User: The target is a chalcone isomerase family protein from Psychromonas.

Target sequence: MFKICRNVGLLFFSLLFMNAINAETNIDHNNTQWPTTLSSYQQQHELKFVGNAVYSVLFWDLYKSQLSTSSGQYSQLSSHDDLIYKIEYLKDVSAVDLVEYTIEQWQHLAINEQQYKDYLPQLTAIWPNIKAGDSLALVVQNNSSAFYYNGELLGAMTGEHFATLFLDIWLSKNTSEPKLRAQLLGRTVND

Starting binder: MRELTPREREHAAKRGFIIYRILFPDAGIDLTPEELAALRRRHEAGATPLQIARVMERLAEERA

Computed backbone of the complex, before any changes:
């Protein structure tokens, strides 16, 4: 064992181990920074409820969403305020439709393609096809962010501005859904 | 309700197209912005979910 492994087995073992390490590093590099479950994150970080809403089109509810922050308020992202934005879907949504809807919402906000294009491969790589009853959550901490799917870590986003751009879809003053925004911010203007 | 700008109207139509694809994945149709606006007008005029679904079925048949 050791005679052969010292010369050939060590090289072969090192190549296999190096490949395994690289695969884990590529998959889990940002995961070691984020708890593997949303429940563990919430146990380690005290988040306060801000607001919730149901998004409906015509006669159909598409999703419910909830906003929580460490301060219990939101006016804009702050490096001192942790945030969870959780969406619980009521309809099946393909990963393609998630990305297309996100692009359309950024275009509505007049965010140009140069500002968001580099996030699209990352979203395509991590977002699953959604089944009704599934949840997708963005967790934001120190201008870093990660997605959780059904409470399990999907992956972190690379880029300091992603969380702001993504949350602006719902929380910007120019959102396509101002009543939804008011509800998520915990305001009593939903009538 | 304020009047939408032409740009806002265009984006509302694109958004509605994606949403209808989510709601009716088996219909196999791509709505034009004009068709989507027509469905929205029917909804605002009190069309039932069944009436809207029948219009979608007819549009799918015309494109098949």
């Amino acid at each position: 064992m050791f005679k052969i492994c010292r010369n050939v087995g060590l090289l072969f073992f090192s190549l296999l181990f190096m490949n395994a390490i690289n695969a884990e590093t590529n998959i889990d590099h940002n995961n070691t920074q984020w708890p593997t479950t949303l429940s563990s994150y919430q146990q380690q970080h005290e988040l306060k409820f801000v607001g919730n809403a149901v998004y409906s089109v015509l006669f159909w509810d598409l999703y419910k969403s909830q906003l929580s922050t460490s301060s219990g308020q939101y006016s804009q992202l702050s490096s001192h305020d942790d945030l969870i934005y959780k969406i619980e879907y009521l309809k099946d949504v393909s990963a393609v439709d998630l990305v297309e809807y996100t692009i359309e919402q950024w275009q509505h906000l007049a965010i140009n393609e140069q500002q968001y294009k580099d996030y699209l491969p990352q979203l395509t790589a991590i977002w699953p096809n959604i089944k009704a009853g599934d949840s997708l959550a963005l967790v934001v901490q120190n201008n870093s962010s990660a997605f959780y799917y059904n409470g399990e870590l999907l992956g972190a986003m690379t880029g300091e501005h992603f969380a702001t751009l993504f949350l602006d879809i719902w929380l910007s003053k120019n959102t396509s859904e101002p009543k939804l925004r008011a509800q998520l911010l915990g305001r009593t203007v939903n009538d | 309700m304020r009047e939408l700008t032409p740009r806002e109207r265009e984006h509302a139509a694109k958004r509605g197209f994606i949403i209808y694809r989510i709601l009716f994945p088996d219909a196999g149709i791509d709505l034009t912005p004009e068709e989507l606006a027509a469905l929205r007008r029917r909804h605002e005029a009190g069309a039932t979910p069944l009436q809207i679904a029948r219009v979608m079925e007819r549009l799918a048949e015309e494109r098949a």

Model: All structures and binding changes here come from a computational model of the interface, not from measurement.

User: Would methionine in place of the binder's Arg21, with valine in place of Thr48, be expected to raise or lower binding?

Model: Lower it, the predictions say. Position 21 is in the first helix and 48 in a loop. Neither the starting binder nor this mutant docks reliably, so contacts cannot explain the loss.

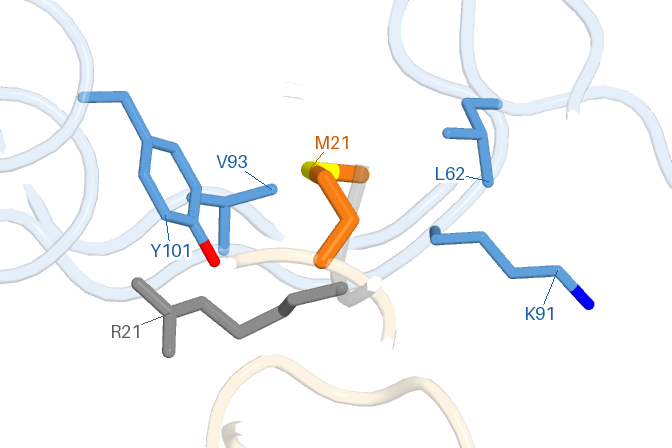
Methionine (orange) in place of Arg21 (gray), near target Leu62, Lys91, Val93 and Tyr101 (blue), with the old binder overlaid on the new pose. Throughout, dashed lines are the polar contacts of just the one model drawn; the text goes by what most predictions agree on, which may be fewer bonds.

User: What does phenylalanine in place of Tyr20 do to affinity?

Model: Nothing meaningful; predicted affinity holds steady. This first-helix ring loses its hydroxyl, and the binder's placement stays uncertain. The starting design remains the parent sequence, the one each new mutant is built on and compared with.

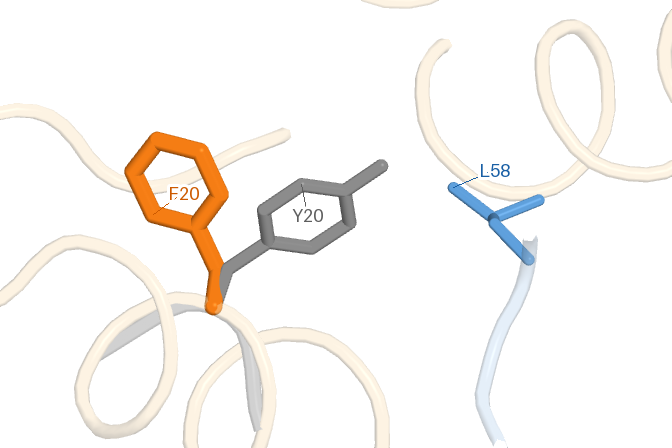
Phenylalanine in place of Tyr20, near target Leu58.

User: Does proline in place of Ile19, with leucine in place of His43, strengthen, weaken or preserve binding?

Model: Weakens it, by this estimate. There is no dependable pose to inspect. Proline may disrupt the first helix, but its effect cannot be separated from that of leucine in the second.

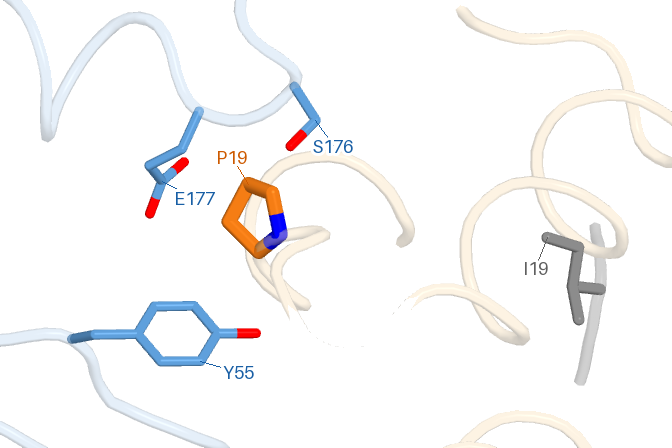
Proline in place of Ile19, with target Tyr55, Ser176 and Glu177, overlaid in the new pose.

User: Would isoleucine in place of Arg15, with phenylalanine in place of Ile22, raise or lower binding?

Model: Neither; predicted binding is about the same. The extra hydrophobic surface on the first helix yields no settled pose, and the parent sequence stays.

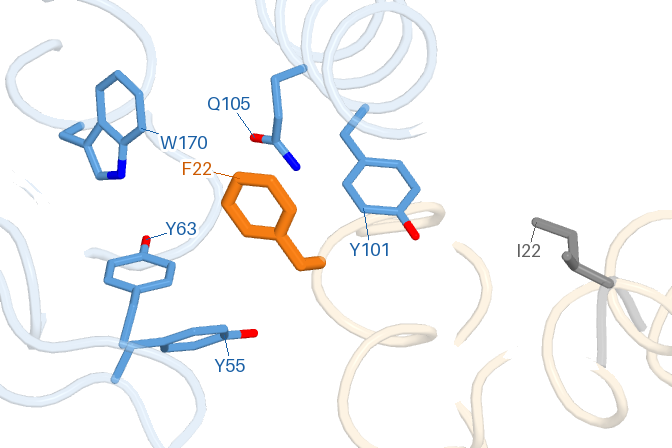
Phenylalanine in place of Ile22, with target Tyr55, Tyr63, Tyr101 and Trp170, overlaid in the new pose.

User: How does histidine in place of Arg21, with proline in place of Ala47, affect affinity?

Model: It lowers predicted affinity. The pair removes a dependable positive charge and restricts the loop's backbone, but with neither binder placed reliably, the cause is unclear.

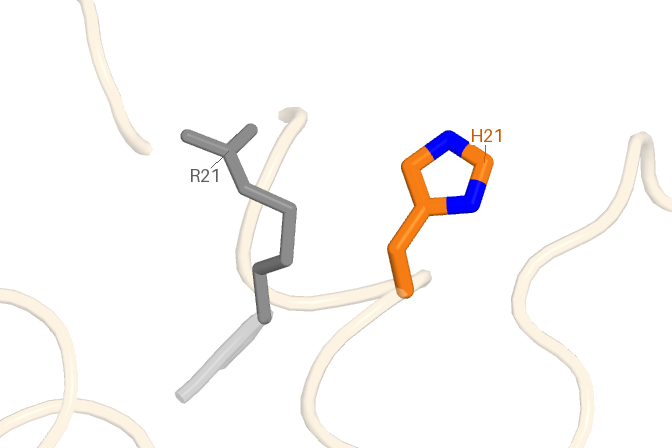
Histidine in place of Arg21, overlaid in the new pose, with no target residue close enough to draw.

User: What is your estimate for glutamine in place of His43, with isoleucine in place of Ala47?

Model: Binding strengthens, by this estimate, and a credible pose emerges. The binder's Ile47 rests against target Trp60, while its Gln43 makes no consistent contact. A larger hydrophobic group against the indole ring plausibly helps, though neither substitution is tested alone. Both enter the parent sequence.

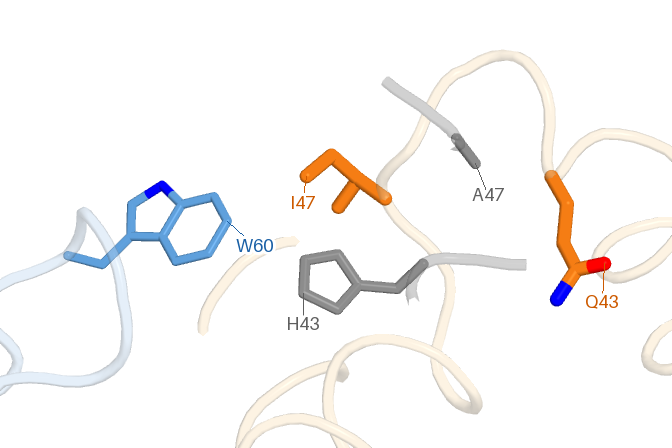
Isoleucine in place of Ala47 and glutamine in place of His43, with target Trp60, overlaid in the new pose.

User: Would valine in place of Ile47, with tryptophan in place of Met56, raise or lower binding?

Model: Lower it, according to the model. The shorter valine loses the contact with target Trp60, while tryptophan in the third helix meets target Val57 just as methionine does. Either lost reach or added bulk could be responsible.

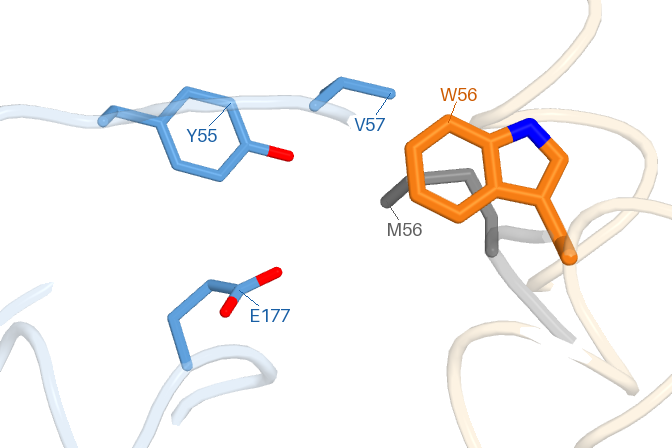
Tryptophan in place of Met56, near target Tyr55, Val57 and Glu177.

User: What happens to affinity with glutamate in place of Ile18 and tyrosine in place of Arg21?

Model: Predicted affinity falls sharply, and the pose becomes unreliable. In the parent sequence, Ile18 lies against target Glu100 and Tyr101, and Arg21 forms salt bridges with target Asp97 and Glu100. Adding a negative charge while removing a positive one probably suits this acidic patch poorly.

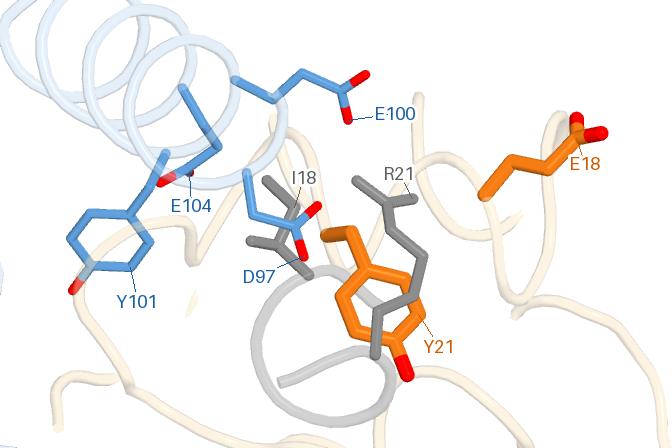
Glutamate in place of Ile18 and tyrosine in place of Arg21, overlaid on the earlier pose with target Asp97, Glu100, Tyr101 and Glu104.

User: Does tryptophan in place of Tyr20, with histidine in place of Pro25, strengthen, weaken or preserve binding?

Model: Strengthens it, as modelled, and both carry forward. Tyr20 has no stable partner, whereas Trp20 reaches target Val57 and Trp60, suggesting that the larger ring suits this hydrophobic patch. Position 25 has no lasting contact either way, though removing proline may help the first helix.

The pose also shifts. Target Glu104 gains hydrogen bonds to the backbone of binder Phe17 and Ile18, and packs against Ile18 instead of binder Lys14 and Arg15. Binder His11 leaves target Gln107.

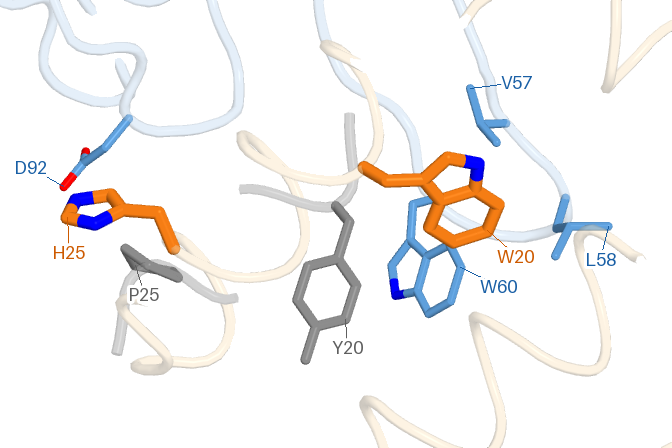
Tryptophan in place of Tyr20 and histidine in place of Pro25, with target Val57, Leu58, Trp60 and Asp92.

User: Would asparagine in place of Asp26, with alanine in place of Ile47, raise or lower binding?

Model: Raise it, the model predicts, making this the parent sequence. In the first helix, Asp26 forms a salt bridge with target Lys91. Asparagine gives that up but touches both Lys91 and target Asp92, hydrogen bonding to the latter's backbone. Its amide can donate a hydrogen bond, unlike a carboxylate, which may explain the gain. Binder Ile47 has no steady contact in the shifted pose, so restoring alanine probably costs little.

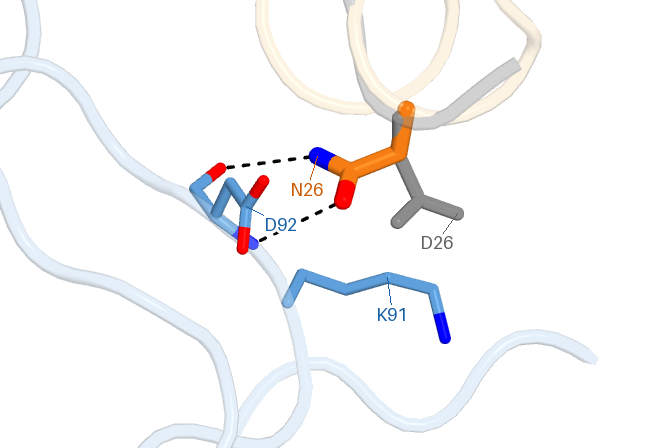
Asparagine in place of Asp26, with target Lys91 and Asp92.

User: What does threonine in place of Ala13, with lysine in place of Asn26, do to affinity?

Model: It greatly lowers predicted affinity and leaves no trustworthy pose. In the parent sequence, Ala13's backbone hydrogen bonds to target His108, and Asn26 sits beside target Lys91 and Asp92. Lysine could be repelled by Lys91, and branched threonine could unsettle the helix.

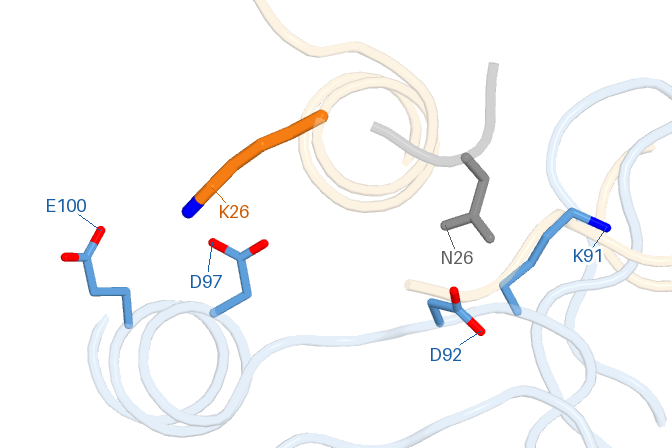
Lysine in place of Asn26, overlaid on the earlier pose with target Lys91, Asp92, Asp97 and Glu100.

User: What is your estimate for tyrosine in place of His11, with methionine in place of Ile22?

Model: Binding weakens, by this estimate. His11 hydrogen bonds to the backbone of target Ser176, whereas tyrosine only grazes target His108. Binder Lys14 also loses Ser176, and binder Arg15 loses a backbone hydrogen bond to target Gln105. Methionine keeps isoleucine's contacts with target Val93 and Asp97, so position 11 is the likelier, though unproven, cause.

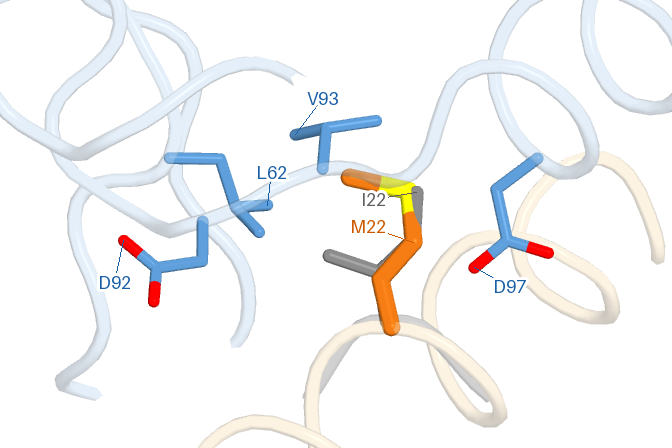
Methionine in place of Ile22, with target Leu62, Asp92, Val93 and Asp97.

User: Would isoleucine in place of Pro49 raise or lower binding?

Model: It is expected to lower it. Both residues lean on target Leu58, so the contacts do not explain the difference. Proline may help shape the start of the third helix.

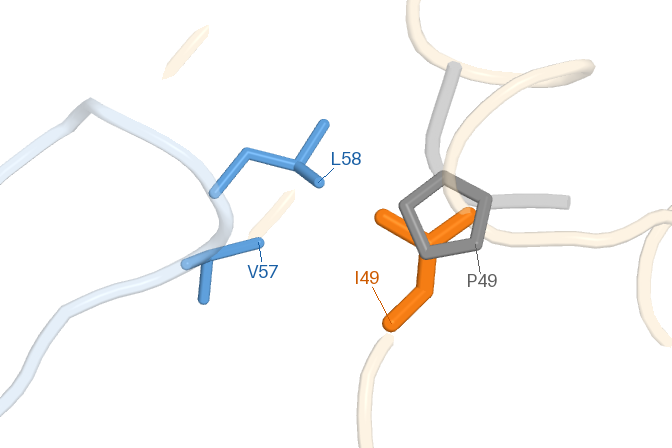
Isoleucine in place of Pro49, beside target Val57 and Leu58.

User: How does affinity respond to arginine in place of Ile18 and aspartate in place of Trp20?

Model: Computed affinity drops steeply, and the binder no longer docks reliably. Ile18 nestles among target Asp97, Glu100, Tyr101 and Glu104, while Trp20 covers target Val57 and Trp60. Charged replacements probably spoil this packing, even with acidic neighbours available to arginine.

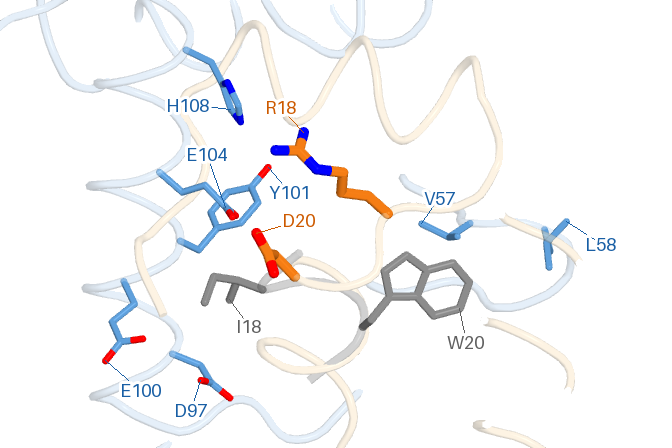
Arginine in place of Ile18 and aspartate in place of Trp20, overlaid on the earlier pose with target Val57, Asp97, Glu100, Tyr101 and Glu104.

User: Does lysine in place of Leu50 strengthen, weaken or preserve binding?

Model: Preserves it, by this estimate. Either side chain at this third-helix position only brushes target Leu58, which may explain the tolerance. Binder Lys14 and Arg15 lose contact with target Ser176 and Val57 respectively, at no evident cost. The parent sequence keeps leucine.

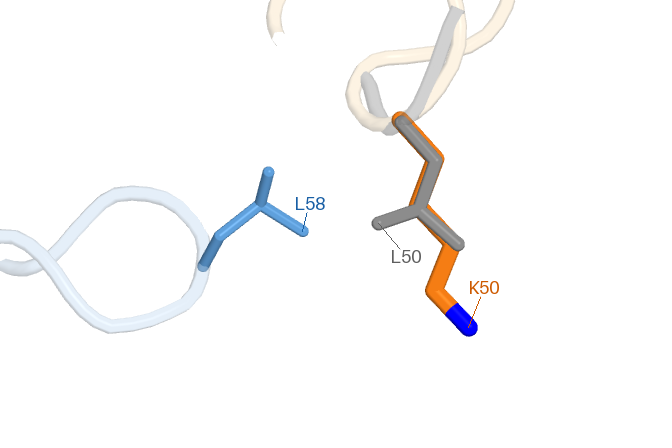
Lysine in place of Leu50, near target Leu58.

User: Would methionine in place of Arg15 raise or lower binding?

Model: Raise it, as predicted, and methionine is kept. Arginine touches target Val57, forms a salt bridge with target Glu177 and makes a backbone hydrogen bond to target Gln105. Methionine instead settles among the target's Tyr101, Glu104, Gln105 and His108, where a flexible, uncharged chain seems to fit well.

Binder Arg7 and Glu8 gain contacts with target Ala110 and His108 respectively, and binder His11 hydrogen bonds to target Glu104. These gains apparently outweigh the losses, which include the backbone bonds from binder Phe17 and Ile18 to Glu104 and binder Lys14's contact with target Ser176.

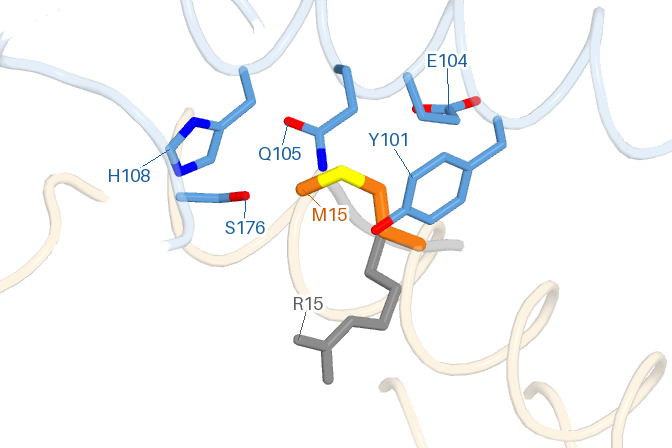
Methionine in place of Arg15, with target Tyr101, Glu104, Gln105 and His108, overlaid in the new pose.

User: What does serine in place of Glu8, with proline in place of Ala53, do to affinity?

Model: It lowers predicted affinity by a wide margin. Serine trades glutamate's packing against target His108 for a hydrogen bond, while proline loses alanine's contact with target Trp60. Binder Arg7 also leaves target Ala110. New contacts from binder Trp20, Leu59 and Arg63 to target Leu58, Trp60 and Phe59, respectively, do not compensate. Proline may distort the third helix, though serine could contribute too.

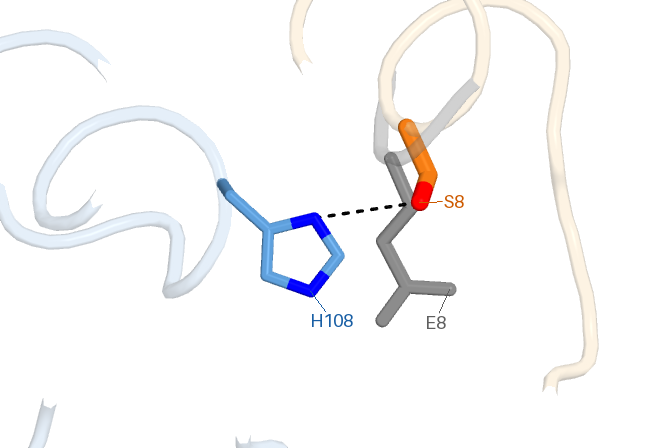
Serine in place of Glu8, beside target His108.

User: Which design comes out best overall?

Model: The mutant that introduces Met15, which is predicted to bind far better than the start and has a confidently modelled interface. It also carries Trp20, His25, Asn26 and Gln43, with position 47 back to alanine.

Final binder: MRELTPREREHAAKMGFIIWRILFHNAGIDLTPEELAALRRRQEAGATPLQIARVMERLAEERA

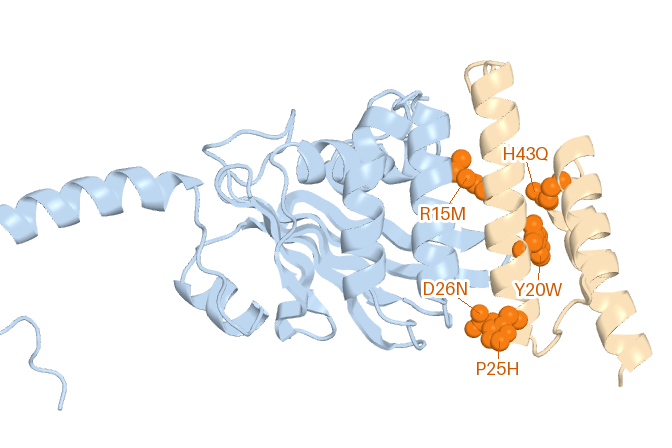
The final complex, with the target pale blue, the binder pale orange and side chains that differ from the start as orange spheres.

User: What does this target want from a binder?

Model: The predictions favor an interface carried mainly by the binder's first helix. Its nonpolar Met15, Ile18 and Ile22 follow the target surface from Val93 to His108. Its Ile19, Leu23 and large aromatic Trp20 together cover the target's hydrophobic strand residues Val57, Trp60 and Leu62. From the third helix, compact Pro49 and Ala53 meet target Leu58 and Trp60.

Polar contacts border this packing. The favored binder has a positive Arg21 facing target Asp97 and Glu100, a neutral amide at 26 for the backbone of target Asp92, and hydrogen bonds from His11 to target Glu104 and from Arg7 to the backbone of target Gln107.

The predictions argue against charges at binder positions 18 and 20, losing Arg21, lysine at 26, isoleucine at 49, and proline within the helices at 19 or 53. Apart from position 49, these cautions rest on paired substitutions, so each residue's share remains uncertain.